# Mutating a minibinder against a DinB family protein

The target is a DinB family protein from a Chloroflexota bacterium.

Target sequence: MSHRQDALRAKLVEAQRELLQTLDTVSDDDWQRVGPNNEGWSIRDLLVHLTTSEVGFVPTLKKMAAGQGGVPQDFDPNRWNAGQSRRNTEASPAMLRQQLETAHQEMLQLLETLDDTALDQRGHMSSGVDGSTEDNFLLVASHKRSHTEDMRAALSQASNVAS

Starting binder: MSEDLREEVESFLAAIKRAAREHDSEALEFFKAYARSFKNNPEDRKDFLSFLKSQEEYAKKEGEEELAEMLRELIEVVQ

Computed backbone of the complex, before any changes:
């Protein structure tokens, strides 16, 4: 594995580790908590978003790494996000976590196959960031870490409830 | 089918049709991931599956073989 692949893998693995450690602290009563910066999204909604995003990122990065751009034309990310929220109202946190962990492993397997030319290919993901394949792998990690912080903020509010 | 779901699946179909015209085989993996998510909601799954089957039948009648094959593969992952 190249130095670039090693650095990207380390960022993805650390972001995943931080997320799973946070999820391990979420009790059944905490899933519906909403933090200060979540636009009304609960911890459960954040897990839905992370899971469905990761599942979609894998084939998008594969397409980009092959030099074929990013998200397919005519795809509407706003309709995607709304549909995923609606379809996952009944999904258990355990099922969502399993899907996310599977997608994470597929992400690492994809990264292992990429050479420097593939990492230099350009495009954007449904998140709207345009850049190299390498930049978009970094985005996957930073996106996951950002929402892990959102979950942690929501859990901190739970520790302050006195009534 | 709700109007929100109808608009979503019609937009998705436009993307599939473009991918078929351009022979964009890598887009199929993205579409499969999208389609697979419908298994999380029985009502949406039923409506989406019915939509896909209708569109596959129409594509076959029109001789759109690559589009029909993409739709068939999507039906398989949703069933």

All structures and outcomes here are computed predictions, not laboratory measurements.

## Asn41 to Trp

In the starting design, the first baseline, loop residue Asn41 packs against target Arg87. How does a much larger side chain fare?

Result: The mutation is predicted to weaken binding. No reliable complex emerges, perhaps because tryptophan is too bulky for this spot.

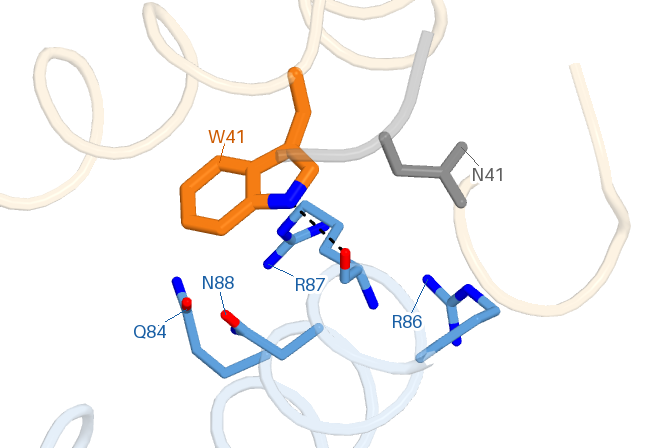
Asn41 to Trp near target Arg87, with the old side chain gray, the new one orange and target residues blue. These views use one predicted model apiece and draw its polar contacts as dashes; the text goes by what most predictions agree on, which may be fewer bonds.

## Leu5 to Trp, Glu7 to Tyr, Ala15 to Leu, Ser37 to Tyr

Binder Leu5 grazes target Arg86 and Arg87, Glu7 forms a salt bridge with Arg79, Ala15 contacts Asp74, and Ser37 hydrogen-bonds to Gln84. What does added bulk do?

Result: The set is computed to be unfavorable, and the binder's placement becomes uncertain. Crowding or the loss of Glu7's charge could be responsible.

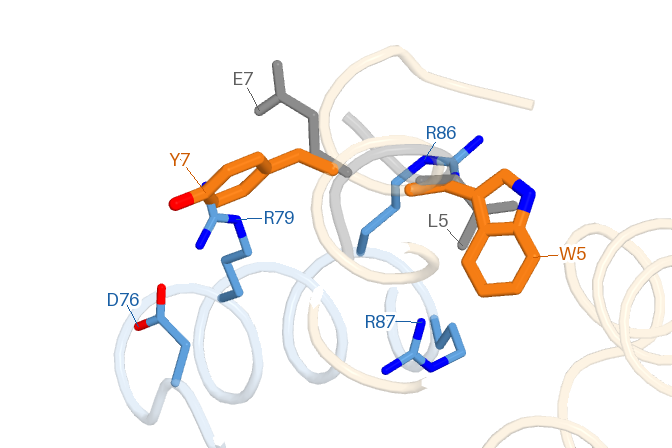
Glu7 to Tyr and Leu5 to Trp, overlaid near target Arg79, Arg86 and Arg87.

## Ser2 to Tyr, Glu8 to Arg, Asp24 to Lys, Phe30 to Trp

Binder Ser2 has no lasting contact. Glu8 and Asp24 pair with target Arg87 and Lys63, while Phe30 rests on Pro59, Pro72 and Phe75. What follows from two charge reversals and two larger side chains?

Result: These mutations are expected to hurt. The model finds no dependable pose, plausibly because positive side chains now face positive partners.

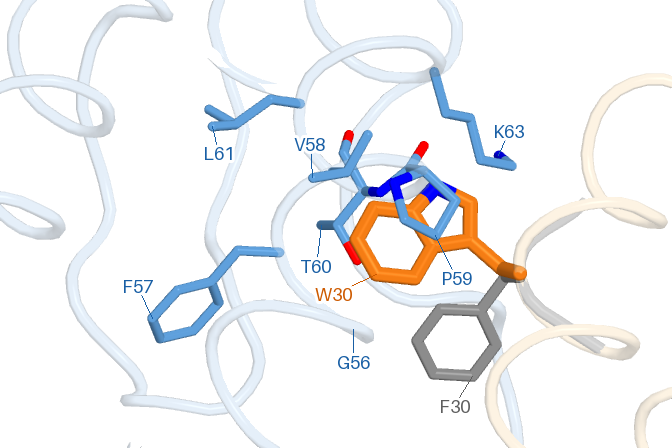
Phe30 to Trp, overlaid near target Pro59 and Thr60.

## Ser37 to Met

Ser37, on the binder's second helix, hydrogen-bonds to target Gln84. How does a longer, nonpolar residue compare?

Result: The mutant is predicted to bind more tightly and becomes the baseline. Met37 packs against both Val55 and Gln84, and reaching that hydrophobic valine probably outweighs the lost hydrogen bond. Elsewhere, binder Phe12 and Ala15 gain contact with target Phe75, while Asp44 loses its salt bridge to Arg86.

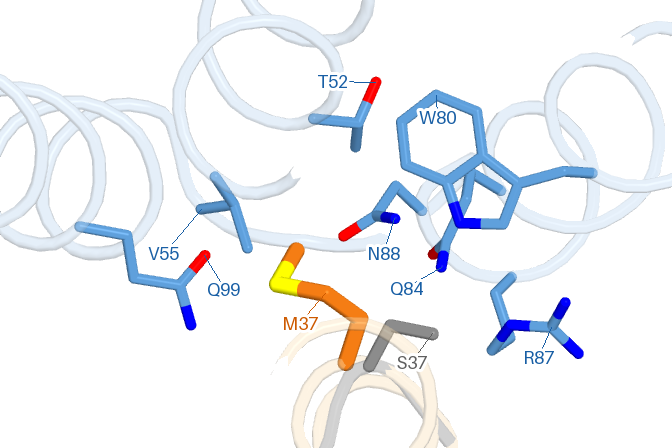
Ser37 to Met beside target Val55 and Gln84.

## Glu7 to Tyr, Glu26 to Asp, Tyr34 to Phe, Asp44 to Leu

Binder Glu7 and Asp44 pair with target Arg79 and Arg87. Glu26 contacts Lys63, Ala66 and Gln68, and Tyr34 lies against Phe75 and Trp80. What does a less polar surface do?

Result: It is predicted to impair binding severely, leaving no trustworthy pose. Removing two acids that face arginines is a likely cause.

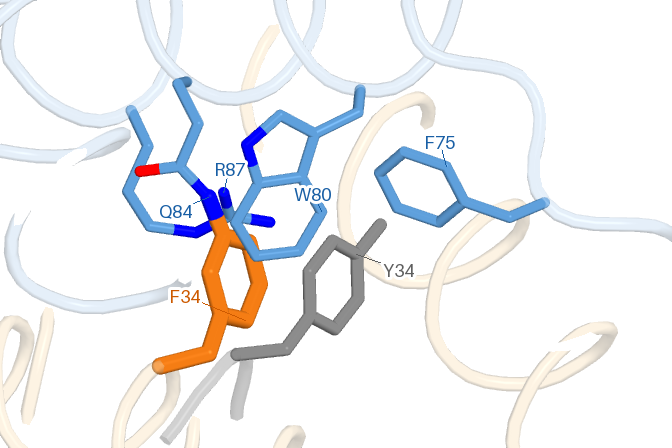
Tyr34 to Phe near target Phe75 and Trp80.

## Leu5 to Val, Arg18 to His, Met37 to Ser, Asn41 to His

Binder Leu5 grazes target Arg86 and Arg87, Arg18 engages Gln73 and Asp74, Met37 contacts Val55 and Gln84, and Asn41 meets Arg87. How does this combination fare?

Result: Binding is predicted to weaken. His41 still meets Arg87 and Val5 grazes Arg86, but His18 keeps only Gln73 and Ser37 only Gln84. Losing the Val55 packing and the Asp74 salt bridge probably accounts for the decline.

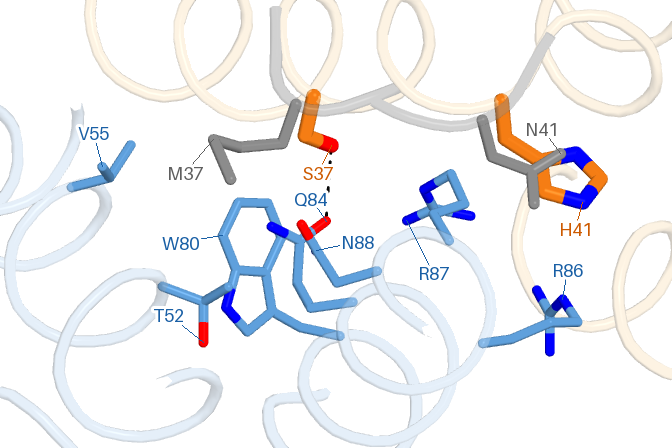
Met37 to Ser and Asn41 to His near target Val55, Gln84 and Arg87.

## Phe12 to Ile, Glu26 to Ala, Asp44 to Glu

Binder Phe12 packs against target Phe75, Glu26 against Lys63, Ala66 and Gln68, and Asp44 pairs with Arg87. What happens when two side chains shrink and one lengthens?

Result: The trio is computed to be favorable and is carried forward. Ile12 only brushes Trp80 and Ala26 retains just Lys63, but Glu44 bridges both Arg86 and Arg87. Its longer reach may explain the gain, though that mutation is not tested alone.

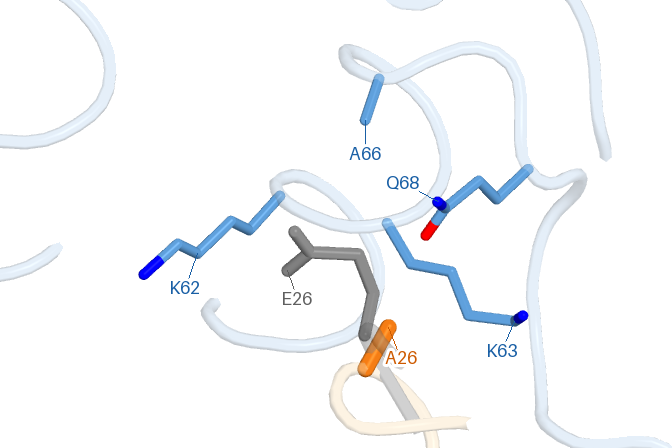
Glu26 to Ala near target Lys63, Ala66 and Gln68.

## Asn40 to Val, Asn41 to Gly, Glu44 to Asp

Binder Asn40 hydrogen-bonds to target Asn88 and Gln99, Asn41 contacts Arg87, and Glu44 pairs with Arg86 and Arg87. What is the effect of reshaping this corner?

Result: The mutant is expected to bind far more weakly and has no settled pose. Valine cannot make side-chain hydrogen bonds, glycine may loosen the loop, and aspartate has less reach.

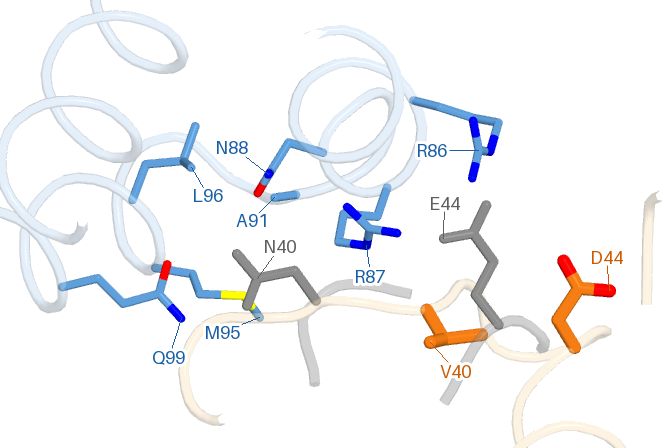
Asn40 to Val and Glu44 to Asp, overlaid near target Arg86, Arg87 and Asn88.

## Leu5 to Ala, Glu7 to Gln, Ala26 to Val, Ala27 to Gln

Binder Leu5 and Glu7 only skim the target's arginines, while Ala26 and Ala27 sit against Lys63 and Pro72. How much do these positions matter?

Result: The mutations are computed to be strongly unfavorable, with no reliable complex. The modest original contacts do not explain this well, although Gln27 might crowd Pro72.

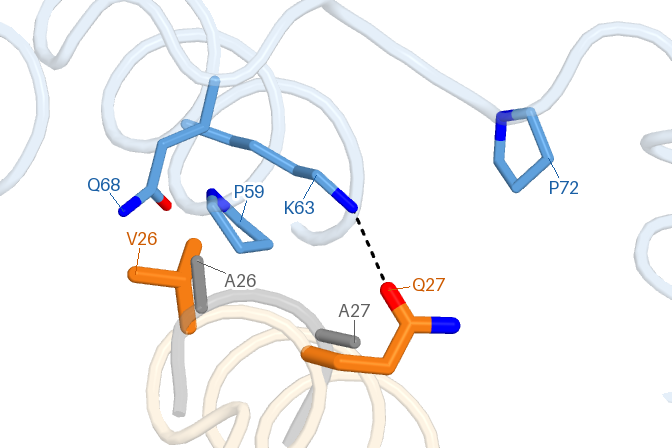
Ala26 to Val and Ala27 to Gln near target Lys63 and Pro72.

## Asp4 to Glu

Asp4, early in the binder's first helix, makes only glancing contact with target Arg86. What does a longer acid do?

Result: Predicted binding is essentially unchanged, so the baseline stays. Glu4 remains just as peripheral and forms no salt bridge.

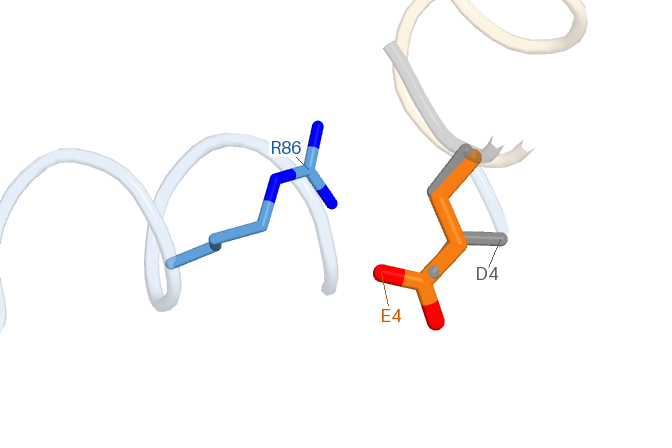
Asp4 to Glu near target Arg86.

## Met37 to Lys, Glu44 to Gln

Binder Met37 packs against target Val55 and Gln84, and Glu44 pairs with Arg86 and Arg87. What happens with similar lengths but different charges?

Result: The pair is expected to hurt badly, and the pose becomes uncertain. Lysine probably suits the valine contact poorly, and neutral glutamine cannot form salt bridges.

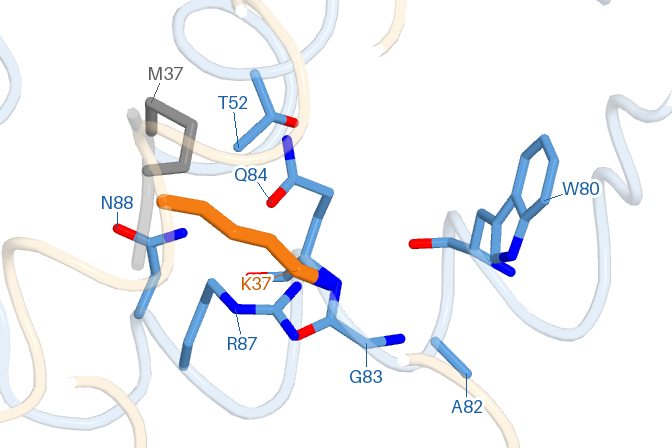
Met37 to Lys, overlaid near target Trp80, Gln84 and Arg87.

## Leu5 to Val, Tyr34 to Glu

Binder Leu5 grazes target Arg86 and Arg87. Tyr34 packs against Trp80 and Gln84 and hydrogen-bonds to the Trp80 backbone. How do a shorter aliphatic residue and an acid compare?

Result: They are predicted to improve binding, giving a new baseline. The binder shifts, with Val5 packing against Arg86 and Glu34 pairing with Arg79 while still touching Trp80. Binder Ser11 and Ile12 also engage Arg79, and Phe30 trades Pro59 for Val71. This network around Arg79 seems to outweigh the loss of contacts with Lys63.

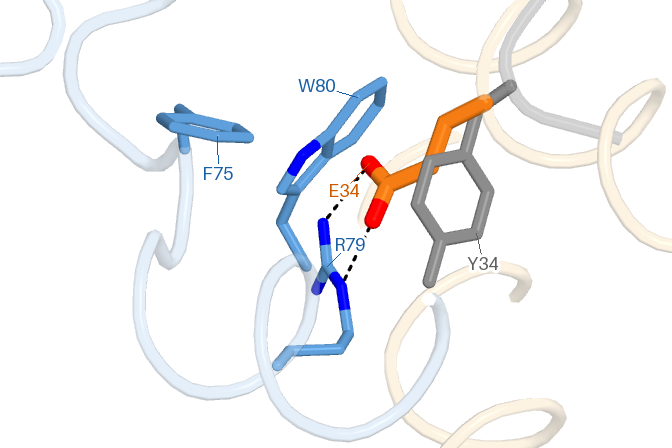
Tyr34 to Glu near target Arg79 and Trp80, with the old binder overlaid on the new pose.

## Ile12 to Phe, Ala26 to Gly, Glu34 to Tyr

Binder Ile12 and Glu34 both engage target Arg79, Glu34 also touches Trp80, and Ala26 skims Gln68. What happens when the two aromatics return alongside a glycine?

Result: The mutant is predicted to bind much more weakly. The pose moves, Phe12 has no lasting partner, Tyr34 contacts only Trp80, and Gly26 grazes Lys63 and Gln68. Binder Phe31 also loses target Asp74 and Phe75. A weaker hold on Arg79 probably contributes.

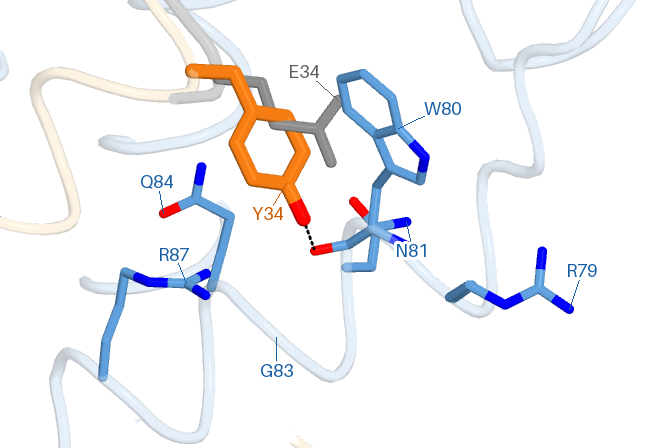
Glu34 to Tyr near target Arg79 and Trp80, with the old binder overlaid on the new pose.

## Asp4 to Glu, Ala14 to Gly, Ala15 to Ser, Met37 to Tyr

Binder Asp4 and Ala15 brush target Arg86 and Asp74, Ala14 has no steady partner, and Met37 now packs against Trp80 and Gln84. What does this combination do?

Result: It is predicted to strengthen binding and becomes the baseline. Ser15 hydrogen-bonds to Arg79, while Tyr37 spans Val55, Trp80 and Gln84 and makes a backbone hydrogen bond with Arg87. These two likely drive the gain, as Glu4 and Gly14 add no contacts. Tyr37 also appears in an earlier unfavorable set, so its companions or the pose may matter.

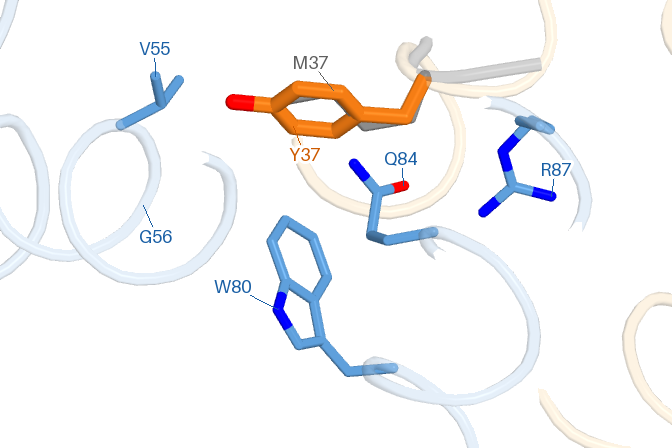
Met37 to Tyr near target Val55, Trp80 and Gln84.

## Ser15 to Ala, Phe30 to Leu, Glu34 to Arg

Binder Ser15 and Glu34 hold target Arg79, and Phe30 covers Val71, Pro72 and Phe75. How does the interface respond?

Result: A large loss of binding is predicted, with no dependable pose. Arg34 would be expected to repel Arg79, alanine lacks serine's hydroxyl, and leucine offers less packing surface.

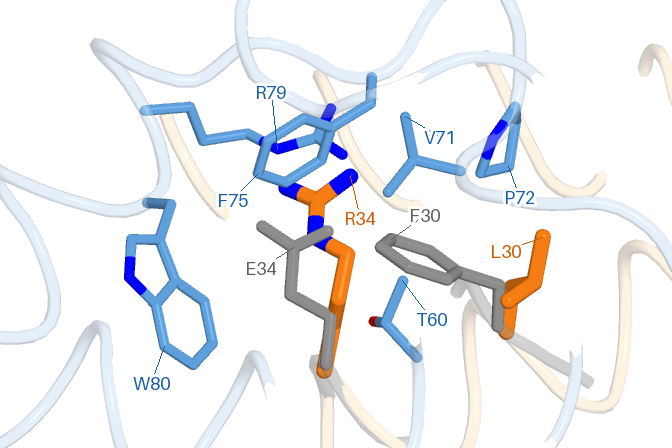
Phe30 to Leu and Glu34 to Arg, overlaid near target Pro72, Phe75 and Arg79.

## Glu8 to Gln, Glu29 to Gln, Phe30 to Lys

Binder Glu8 lies against target Arg79 and pairs with Arg86 and Arg87. Glu29 skims Lys63, and Phe30 covers Val71, Pro72 and Phe75. What does a more positive surface do?

Result: It is computed to be highly unfavorable, and the model cannot place the binder reliably. The mutant probably suffers from both losing salt bridges and putting a charge against a hydrophobic patch.

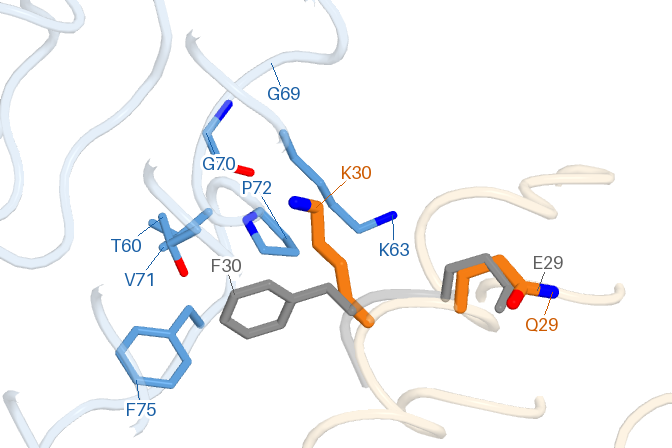
Phe30 to Lys and Glu29 to Gln, overlaid near target Lys63, Pro72 and Phe75.

## Phe31 to Asp, Tyr37 to His

Binder Phe31 packs against target Pro72, Asp74 and Phe75, and Tyr37 against Val55, Trp80 and Gln84. How do smaller, more polar residues fare?

Result: They are predicted to impair binding greatly, and no convincing complex forms. Both likely sacrifice packing, and Asp31 may also repel Asp74.

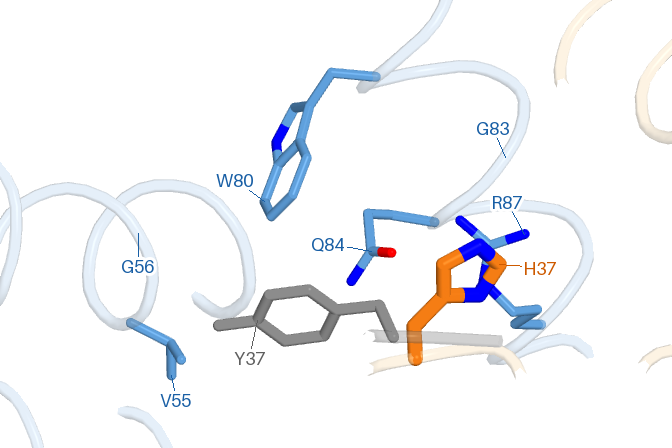
Tyr37 to His, overlaid near target Val55, Trp80 and Gln84.

## What the target wants from a binder

The best design is the mutant that introduces Glu4, Gly14, Ser15 and Tyr37, retaining Val5, Ile12, Ala26, Glu34 and Glu44 from earlier baselines. It is predicted to bind far more tightly than the start, with a confidently modelled interface.

Final binder: MSEEVREEVESILGSIKRAAREHDSAALEFFKAEARYFKNNPEERKDFLSFLKSQEEYAKKEGEEELAEMLRELIEVVQ

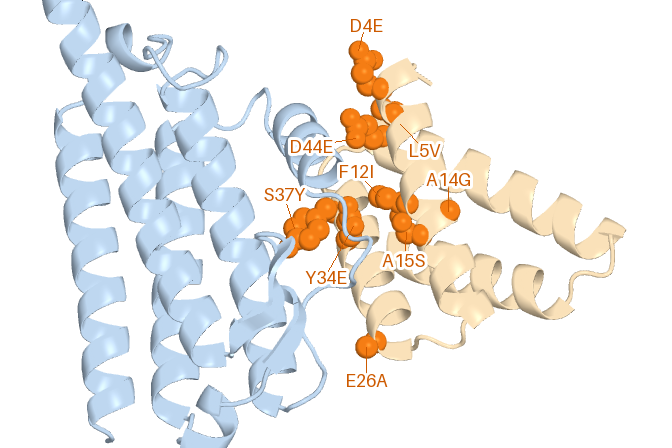
The final complex, with the target pale blue, the binder pale orange and side chains that differ from the start as orange spheres.

The predictions favor acids facing the target's arginines: binder Glu8 and Glu44 for Arg86 and Arg87, and Glu34 for Arg79. Binder Ser11 and Ser15 add hydrogen bonds to Arg79, Ile12 packs against it, and Arg18 pairs with target Asp74.

They also favor large hydrophobic or aromatic side chains in the second helix: Phe30 and Phe31 over the target's Val71 to Phe75 loop, and Met or Tyr at 37 near Val55, Trp80 and Gln84.

Avoid removing or reversing the negative charge at binder positions 8 and 44, or at 34 once it pairs with Arg79. Also avoid charged residues at 30, 31 and 37, and tryptophan at 41. Most of these preferences are inferred from combined mutations, so the contribution of each position remains uncertain.